# Minibinder variants against a TetR family regulator

The target is a putative bacterial transcriptional regulator of the TetR family.

Target sequence: MILTGSEDLRVRRTIDSIKSVFEQMICEMDYGKIRVTELCNRAMINKKTFYVYYPTLDDLLAEIQTEYSAEYIERIKDYKLPDELDKVNREFFLFSEEKGLAYEKITCAGNESYHYIRSGMIKKVTTAGWSSSKKYGSLPEYQQTMLMNFVNNAVLGIYRQWIEEGKQQSVEEITRITNRLVLGGVREFFR

Starting minibinder: MEEEVLRYFREAPKSPEGLEDFMKYLQEVRRALRAGKIKGVSPEFLQAMFSIGQGLIIIESKNQ

In silico complex, binder last:
């Protein structure tokens, strides 16, 4: 089926409205309390329109998180790991500041669907950044997994604490703390 | 577990509210499967159930 330009624009406007309303609602309430009915009311669409694009809220959330992650990957794709992990971590905090509160809520939500989707995107990022590293490539698979899990969980854990405490440190300061904690372990692992 | 999903679907009201509840139920089944908490549900089966629920919601809207 060939869509006309006006129908393509209408579809994009509808999807953008759904995402915008979702981002407003995630700033107002916990993800588990968001209802499709209320989202549709605010977006001024019927529920059928939502379900044409998204079987569930988890599917909408996954698409939004995938888009954020793809944008972040594009910013860090040329950094070489582990040598430039400090710059990757800095870009993460800068990216979070650029995206604002909705991104913080989406990134820090702790449900298992978030972990599943985030793990897939992190695997893509780490494959792209680490695949040229002979040191990393020489590790047994289980050590590659442990290293990736360590780096990702450590950075996200620091990030969640920073957010929870009201972001009292500057991006430069939280980046410095993150790199002092994380890079020490990473550098020692490769000795 | 696939039989339990089918039984839920057969017994669920096919009103808009009942179909929404079915979609939330499928979401919980998928979450549990991904967490390793359940077995006996193929991804293909689950995809089919999501598609059925979506289609019924769309059909119910067109009967207006």
């Amino acid at each position: 089926m060939i869509l006309t330009g006006s129908e393509d624009l209408r579809v994009r406007r509808t999807i953008d409205s759904i995402k915008s309303v979702f981002e407003q609602m995630i700033c107002e309430m916990d993800y588990g309390k968001i209802r499709v009915t209320e989202l549709c009311n605010r977006a001024m669409i019927n529920k059928k329109t939502f379900y044409v694009y998204y079987p569930t809220l988890d599917d909408l959330l996954a698409e939004i998180q995938t888009e954020y992650s793809a944008e972040y990957i594009e910013r860090i794709k040329d950094y070489k790991l582990p040598d430039e992990l400090d710059k990757v971590n800095r870009e993460f905090f800068l990216f979070s500041e650029e995206k604002g509160l909705a991104y913080e809520k989406i990134t820090c939500a702790g449900n298992e669907s978030y972990h599943y989707i985030r793990s897939g995107m992190i695997k893509k990022v780490t494959t792209a950044g680490w695949s040229s590293s002979k040191k990393y490539g020489s590790l047994p698979e289980y050590q590659q997994t442990m290293l990736m899990n360590f780096v990702n969980n450590a950075v996200l854990g620091i990030y969640r604490q920073w957010i929870e405490e009201g972001k009292q440190q500057s991006v430069e300061e939280i980046t410095r703390i993150t790199n002092r904690l994380v890079l020490g372990g990473v550098r020692e692992f490769f000795r | 577990m696939e039989e339990e999903v089918l039984r839920y679907f057969r017994e669920a009201p096919k009103s808009p509210e009942g179909l929404e509840d079915f979609m939330k139920y499928l979401q919980e089944v998928r979450r549990a499967l991904r967490a390793g908490k359940i077995k006996g549900v193929s991804p293909e089966f689950l995809q089919a159930m999501f598609s059925i629920g979506q289609g019924l919601i769309i059909i119910e809207s067109k009967n207006q």

Every structure and effect below comes from a model's prediction of the interface, not from measurement.

Variant 1. I57E, in binder helix 3, is predicted to make a worse binder than the starting design. Neither sequence is placed on the target with confidence, so there are no contacts to explain the cost of trading a hydrophobic side chain for an acid. The start remains the running best.

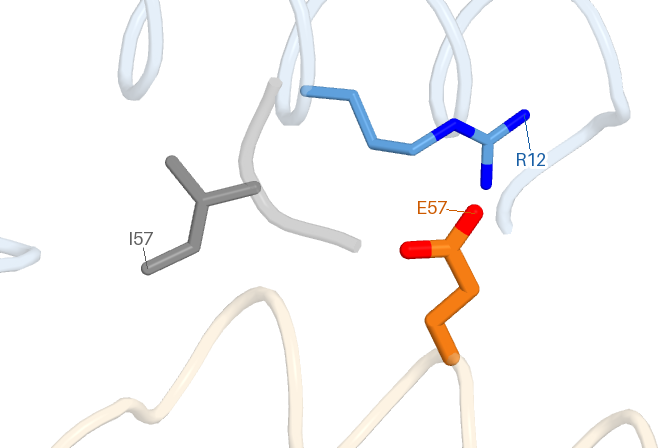
I57E near target R12, with the old binder laid onto the new pose, the old side chain in gray, the new one in orange and the target residue in blue. Dashes in these pictures mark polar contacts in a single prediction; the text goes by what most predictions agree on, which may be fewer bonds.

Variant 2. With R30H in helix 2, the binder is expected to hold the target less tightly than the running best does. Histidine is shorter than arginine and mostly uncharged, so reach or charge may matter here, although no dependable pose supports either reading. R30 stays.

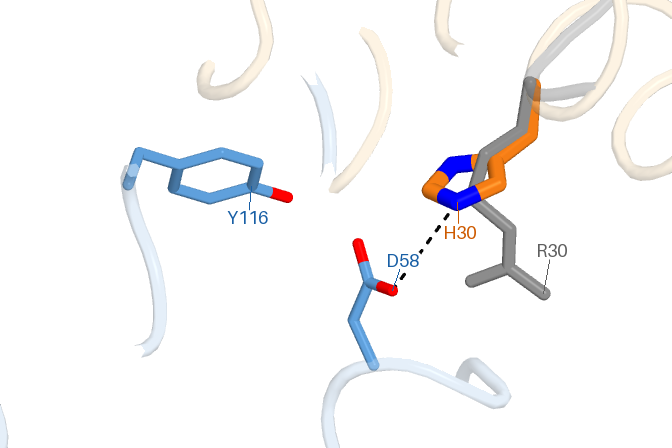
R30H with target D58 and Y116, the old binder overlaid on the new pose.

Variant 3. Incorporating M23Q, also in helix 2, reduces predicted affinity. Glutamine keeps roughly the length of methionine but ends in a polar amide. The position may need a hydrophobic group, though the binder's placement is too uncertain to identify a partner. The mutation is dropped.

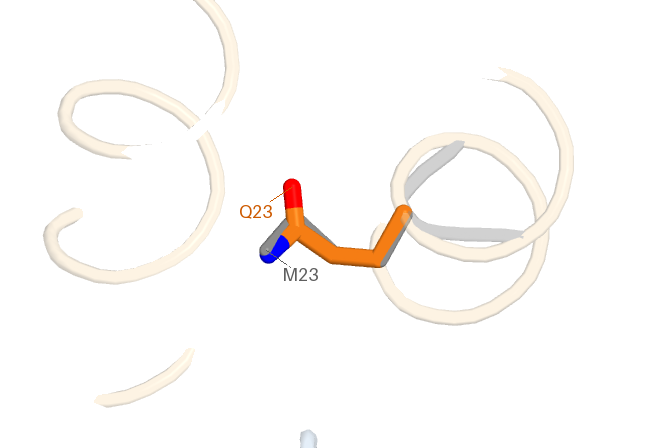
M23Q, with the old binder overlaid on the new pose and no target residue near enough to draw.

Variant 4. For E20K in helix 2, the prediction is weaker binding. The mutation turns a negative side chain positive, but with the docking unresolved before and after, the loss cannot be traced to a contact. The running best is unchanged.

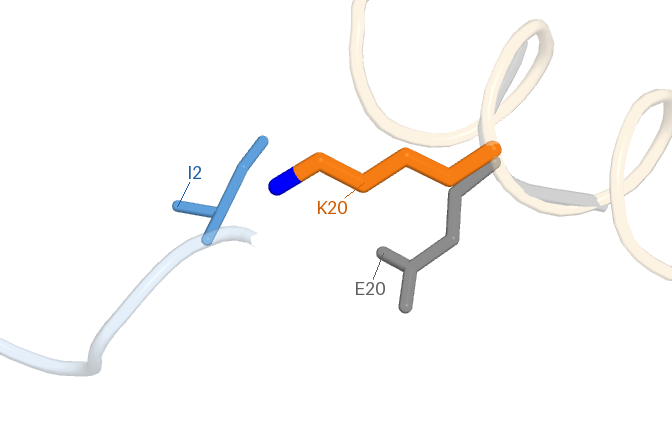
E20K with target I2, the old binder superimposed on the new pose.

Variant 5. When F50D is introduced into helix 3 of the running best, modelled binding declines. A large aromatic ring gives way to a small acid that is costly to bury. That could account for the result, but again there is no trustworthy complex to inspect. F50 is retained.

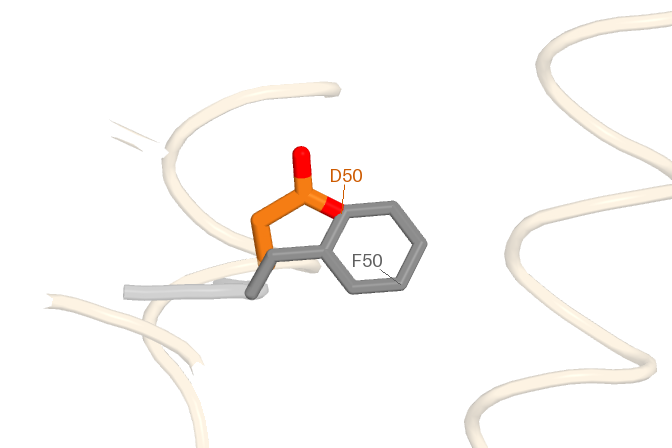
F50D, with the old binder superimposed on the new pose and no target residue within drawing range.

Variant 6. K24E, in helix 2, is predicted to make a far better binder. With lysine here the binder has no settled position, whereas now it docks with E24 in a salt bridge to target K47. A likely reason is that the lysine would face a like charge, so the reversal removes a repulsion as well as adding an attraction. This variant becomes the running best.

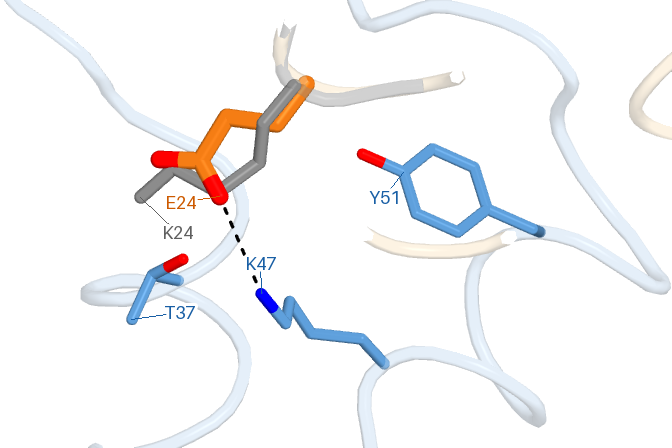
K24E with target T37, K47 and Y51, the old binder laid onto the new pose.

Variant 7. The E20D variant, altered in helix 2, is computed to bind about as tightly as the running best. Binder E20 rests against target K47 and hydrogen-bonds to the backbone of target K48. The shorter D20 touches both lysines and forms a salt bridge with K48. Elsewhere, binder E24 exchanges its bridge to target K47 for a hydrogen bond to target Y51, and binder S61 loses touch with target K48. The gains and losses seem to cancel, and E20 stays.

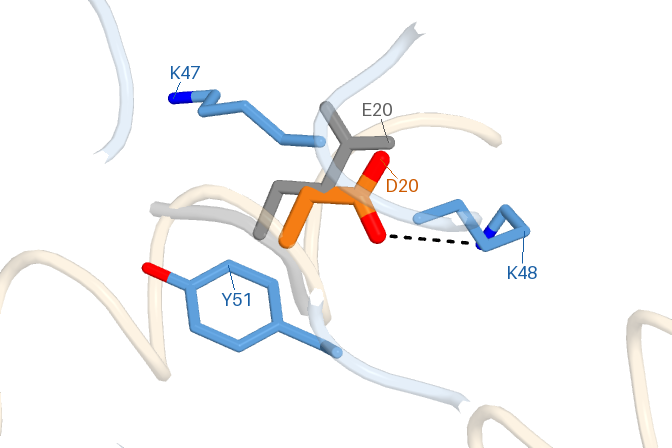
E20D beside target K47, K48 and Y51.

Variant 8. Incorporating R34N in helix 2 leaves predicted affinity about the same. Binder R34 forms a salt bridge with target D58 and lies against target S113, while N34 makes no lasting contact. Meanwhile binder R31 leaves target R35, settles against target G32 and gains hydrogen bonds to the target backbone at Y31 and G32. These may compensate, so a visible salt bridge need not be an essential one. The running best keeps R34.

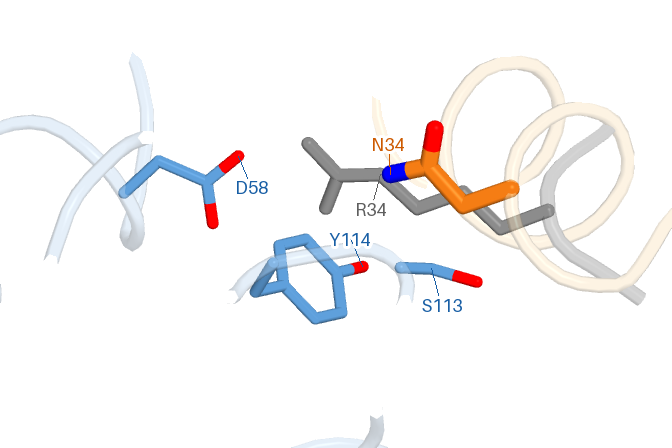
R34N with target D58, S113 and Y114.

Variant 9. For Q54L in helix 3, the prediction is much weaker binding. Binder Q54 hydrogen-bonds to the target backbone at Y51 and V52 and sits against target P55. With leucine, the binder can no longer be placed reliably. Leucine is similar in size but its side chain cannot form hydrogen bonds, which suggests that those bonds help anchor the helix. The mutation is not kept.

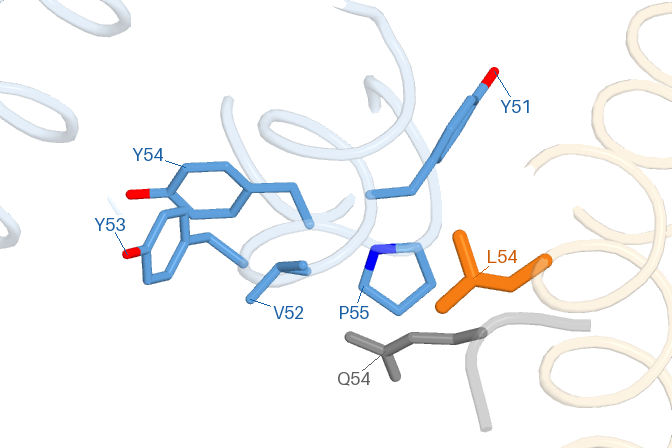
Q54L alongside the target stretch from Y51 to P55.

Variant 10. When S61R is introduced into helix 3, modelled binding falls sharply. The small serine touches target K48, whereas the arginine contacts target V52 and brings its positive charge close to target R10. Repulsion, perhaps with crowding, is the probable cause, since variant 7 loses the same K48 contact at no net cost. S61 stays.

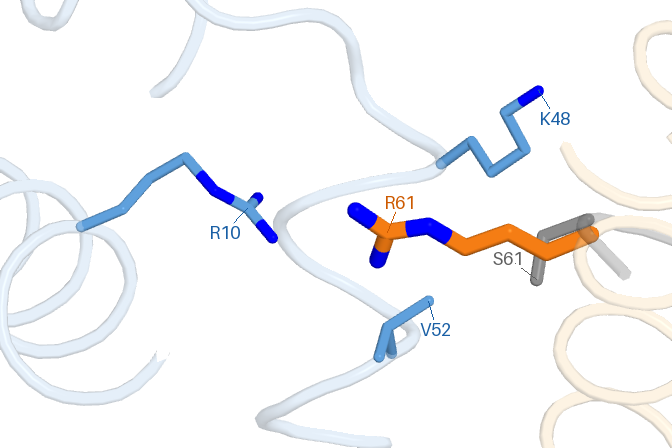
S61R among target R10, K48 and V52.

Variant 11. P16L, in helix 2, is predicted to make a better binder. The proline has no consistent contact with the target, but the leucine lies against target K48, a reminder that lysine offers a hydrocarbon stem as well as a charge. Binder R30 also gains contact with target T56 and D58, and binder R31 hydrogen-bonds to the backbone of target G32. These additions plausibly outweigh the loss of binder E24's bridge to target K47 and binder S61's contact with target K48. P16L joins K24E in the running best.

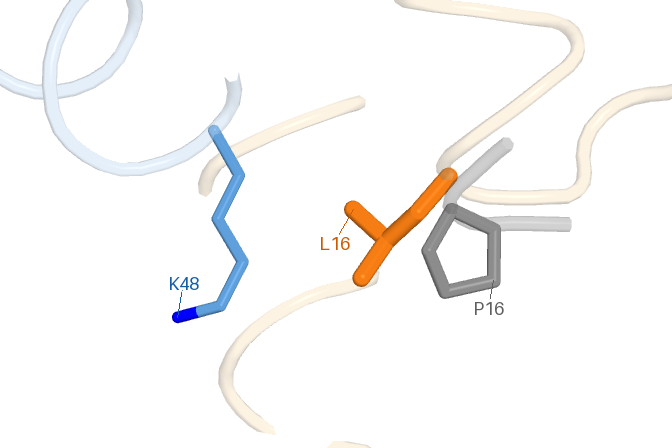
P16L next to target K48.

Variant 12. With E28D in helix 2, the complex is expected to be tighter than that of the running best. Both acids form a salt bridge with target R35, so that contact alone does not explain the gain. Around it, binder E24 adds its own bridge to target R35 and a hydrogen bond to target T37. Binder R31 trades packing against target R35 for a hydrogen bond to the backbone of target Y31, while binder R30 loses its packing against target T56 and D58. The shorter acid may let two carboxylates share one arginine more comfortably. E28D is carried forward.

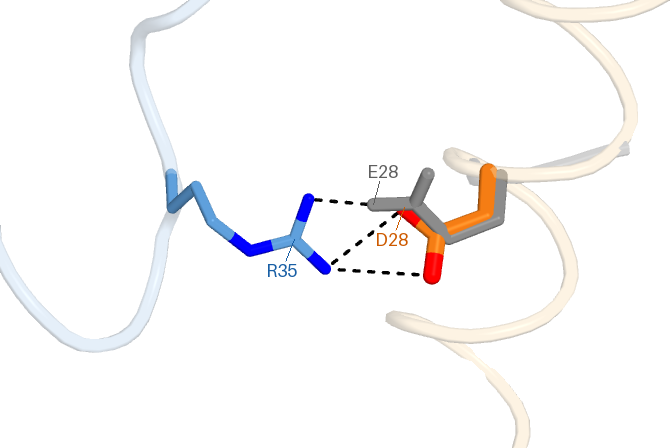
E28D next to target R35.

Variant 13. Incorporating E20A in helix 2 greatly reduces predicted affinity. In the running best, binder E20 touches target K47, K48 and Y51 and hydrogen-bonds to the K48 backbone. Alanine keeps only the K47 contact. Binder E24 and D28 also lose their bridges to target R35, and new contacts, including a bridge from binder D21 to target K47, do not make up the difference. Since aspartate is tolerated here and lysine is not, the position appears to need an acid. E20 is retained.

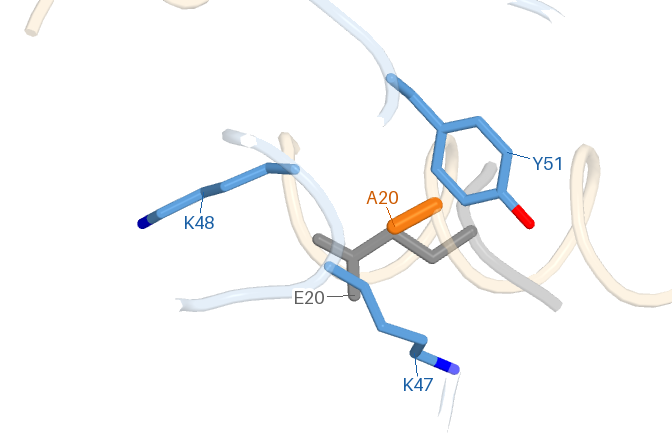
E20A with target K47, K48 and Y51.

Variant 14. For I57R in helix 3, the prediction is far weaker binding. Binder I57 nestles against target K48 and Y51, while the arginine variant finds no convincing pose. Repulsion from K48 may contribute, but glutamate also fares worse in variant 1, so the simpler inference is that this spot prefers a hydrophobic side chain to either charge. I57 stays.

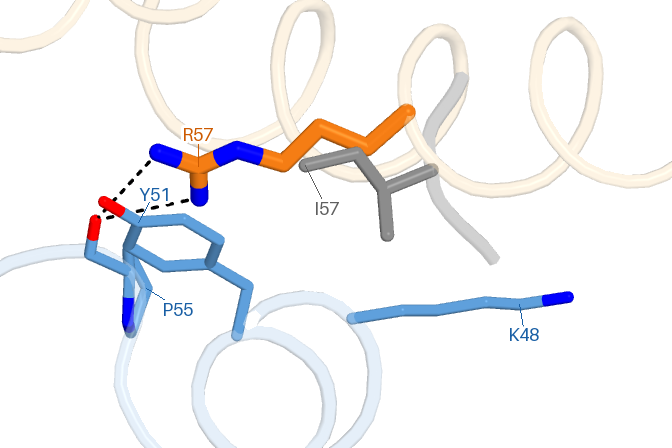
I57R with target K48, Y51 and P55.

Variant 15. When Q54Y is introduced into helix 3, modelled binding declines. Tyrosine lies against target Y51, V52 and P55 and keeps glutamine's hydrogen bond to the V52 backbone, but not the one to Y51. Binder I57 loses contact with target K48, while binder D21 gains a salt bridge to target K47. Keeping one backbone bond may explain why the penalty is milder than for leucine, although the two are tested in different backgrounds. Q54 is kept.

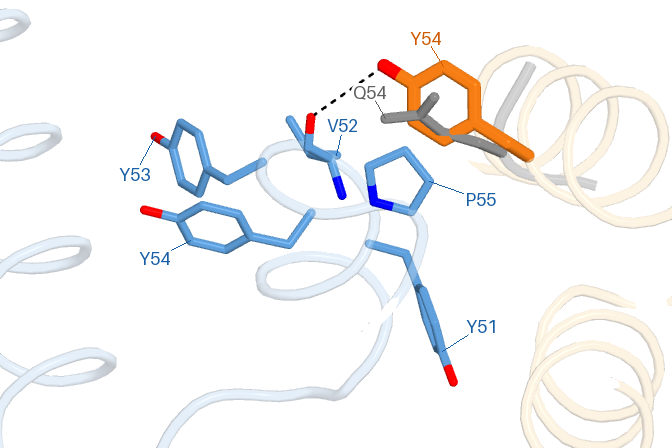
Q54Y alongside target residues Y51 through P55.

The overall best design is variant 12, which carries P16L, K24E and E28D. It has a confidently modelled interface and is predicted to bind far better than the start.

Final sequence: MEEEVLRYFREAPKSLEGLEDFMEYLQDVRRALRAGKIKGVSPEFLQAMFSIGQGLIIIESKNQ

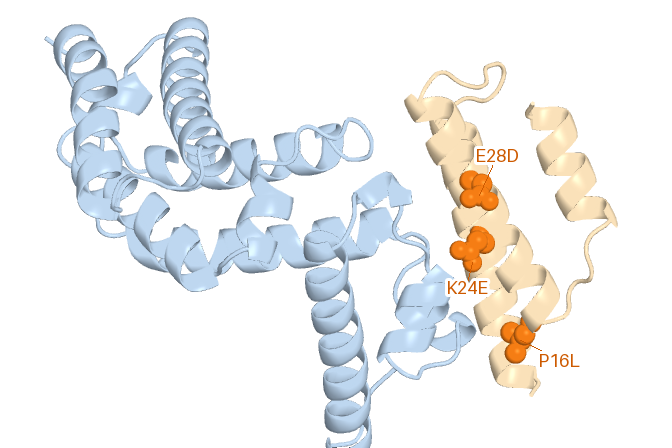
The whole final complex, with the target in pale blue, the binder in pale orange and the side chains that differ from the start as orange spheres.

The predictions favor a binder whose helix 2 presents acids to the target's basic R35, K47 and K48. Binder position 20 takes glutamate or aspartate. Position 24 does far better with glutamate than lysine, bridging to target R35 and K47 in the final model, and position 28 prefers aspartate to glutamate opposite R35. Leucine at binder position 16 adds packing against target K48. Further along the helix, binder R30 and R34 pair with target D58, although R34 appears replaceable, and binder R31, which is never varied, hydrogen-bonds to the target backbone.

Around target Y51 to T56, the predictions favor hydrophobic side chains surrounding one polar anchor. On the binder, M23 meets target Y51 and P55, F50 covers target P55 and T56, I57 meets target K48 and Y51, and the untested I58 touches target V52. Glutamine at binder position 54 supplies the hydrogen bonds to the target backbone. The binder changes to avoid are polar or charged replacements at 23, 50 and 57, positive charge at 20, 24 and 61, alanine at 20, histidine at 30, and leucine or tyrosine at 54.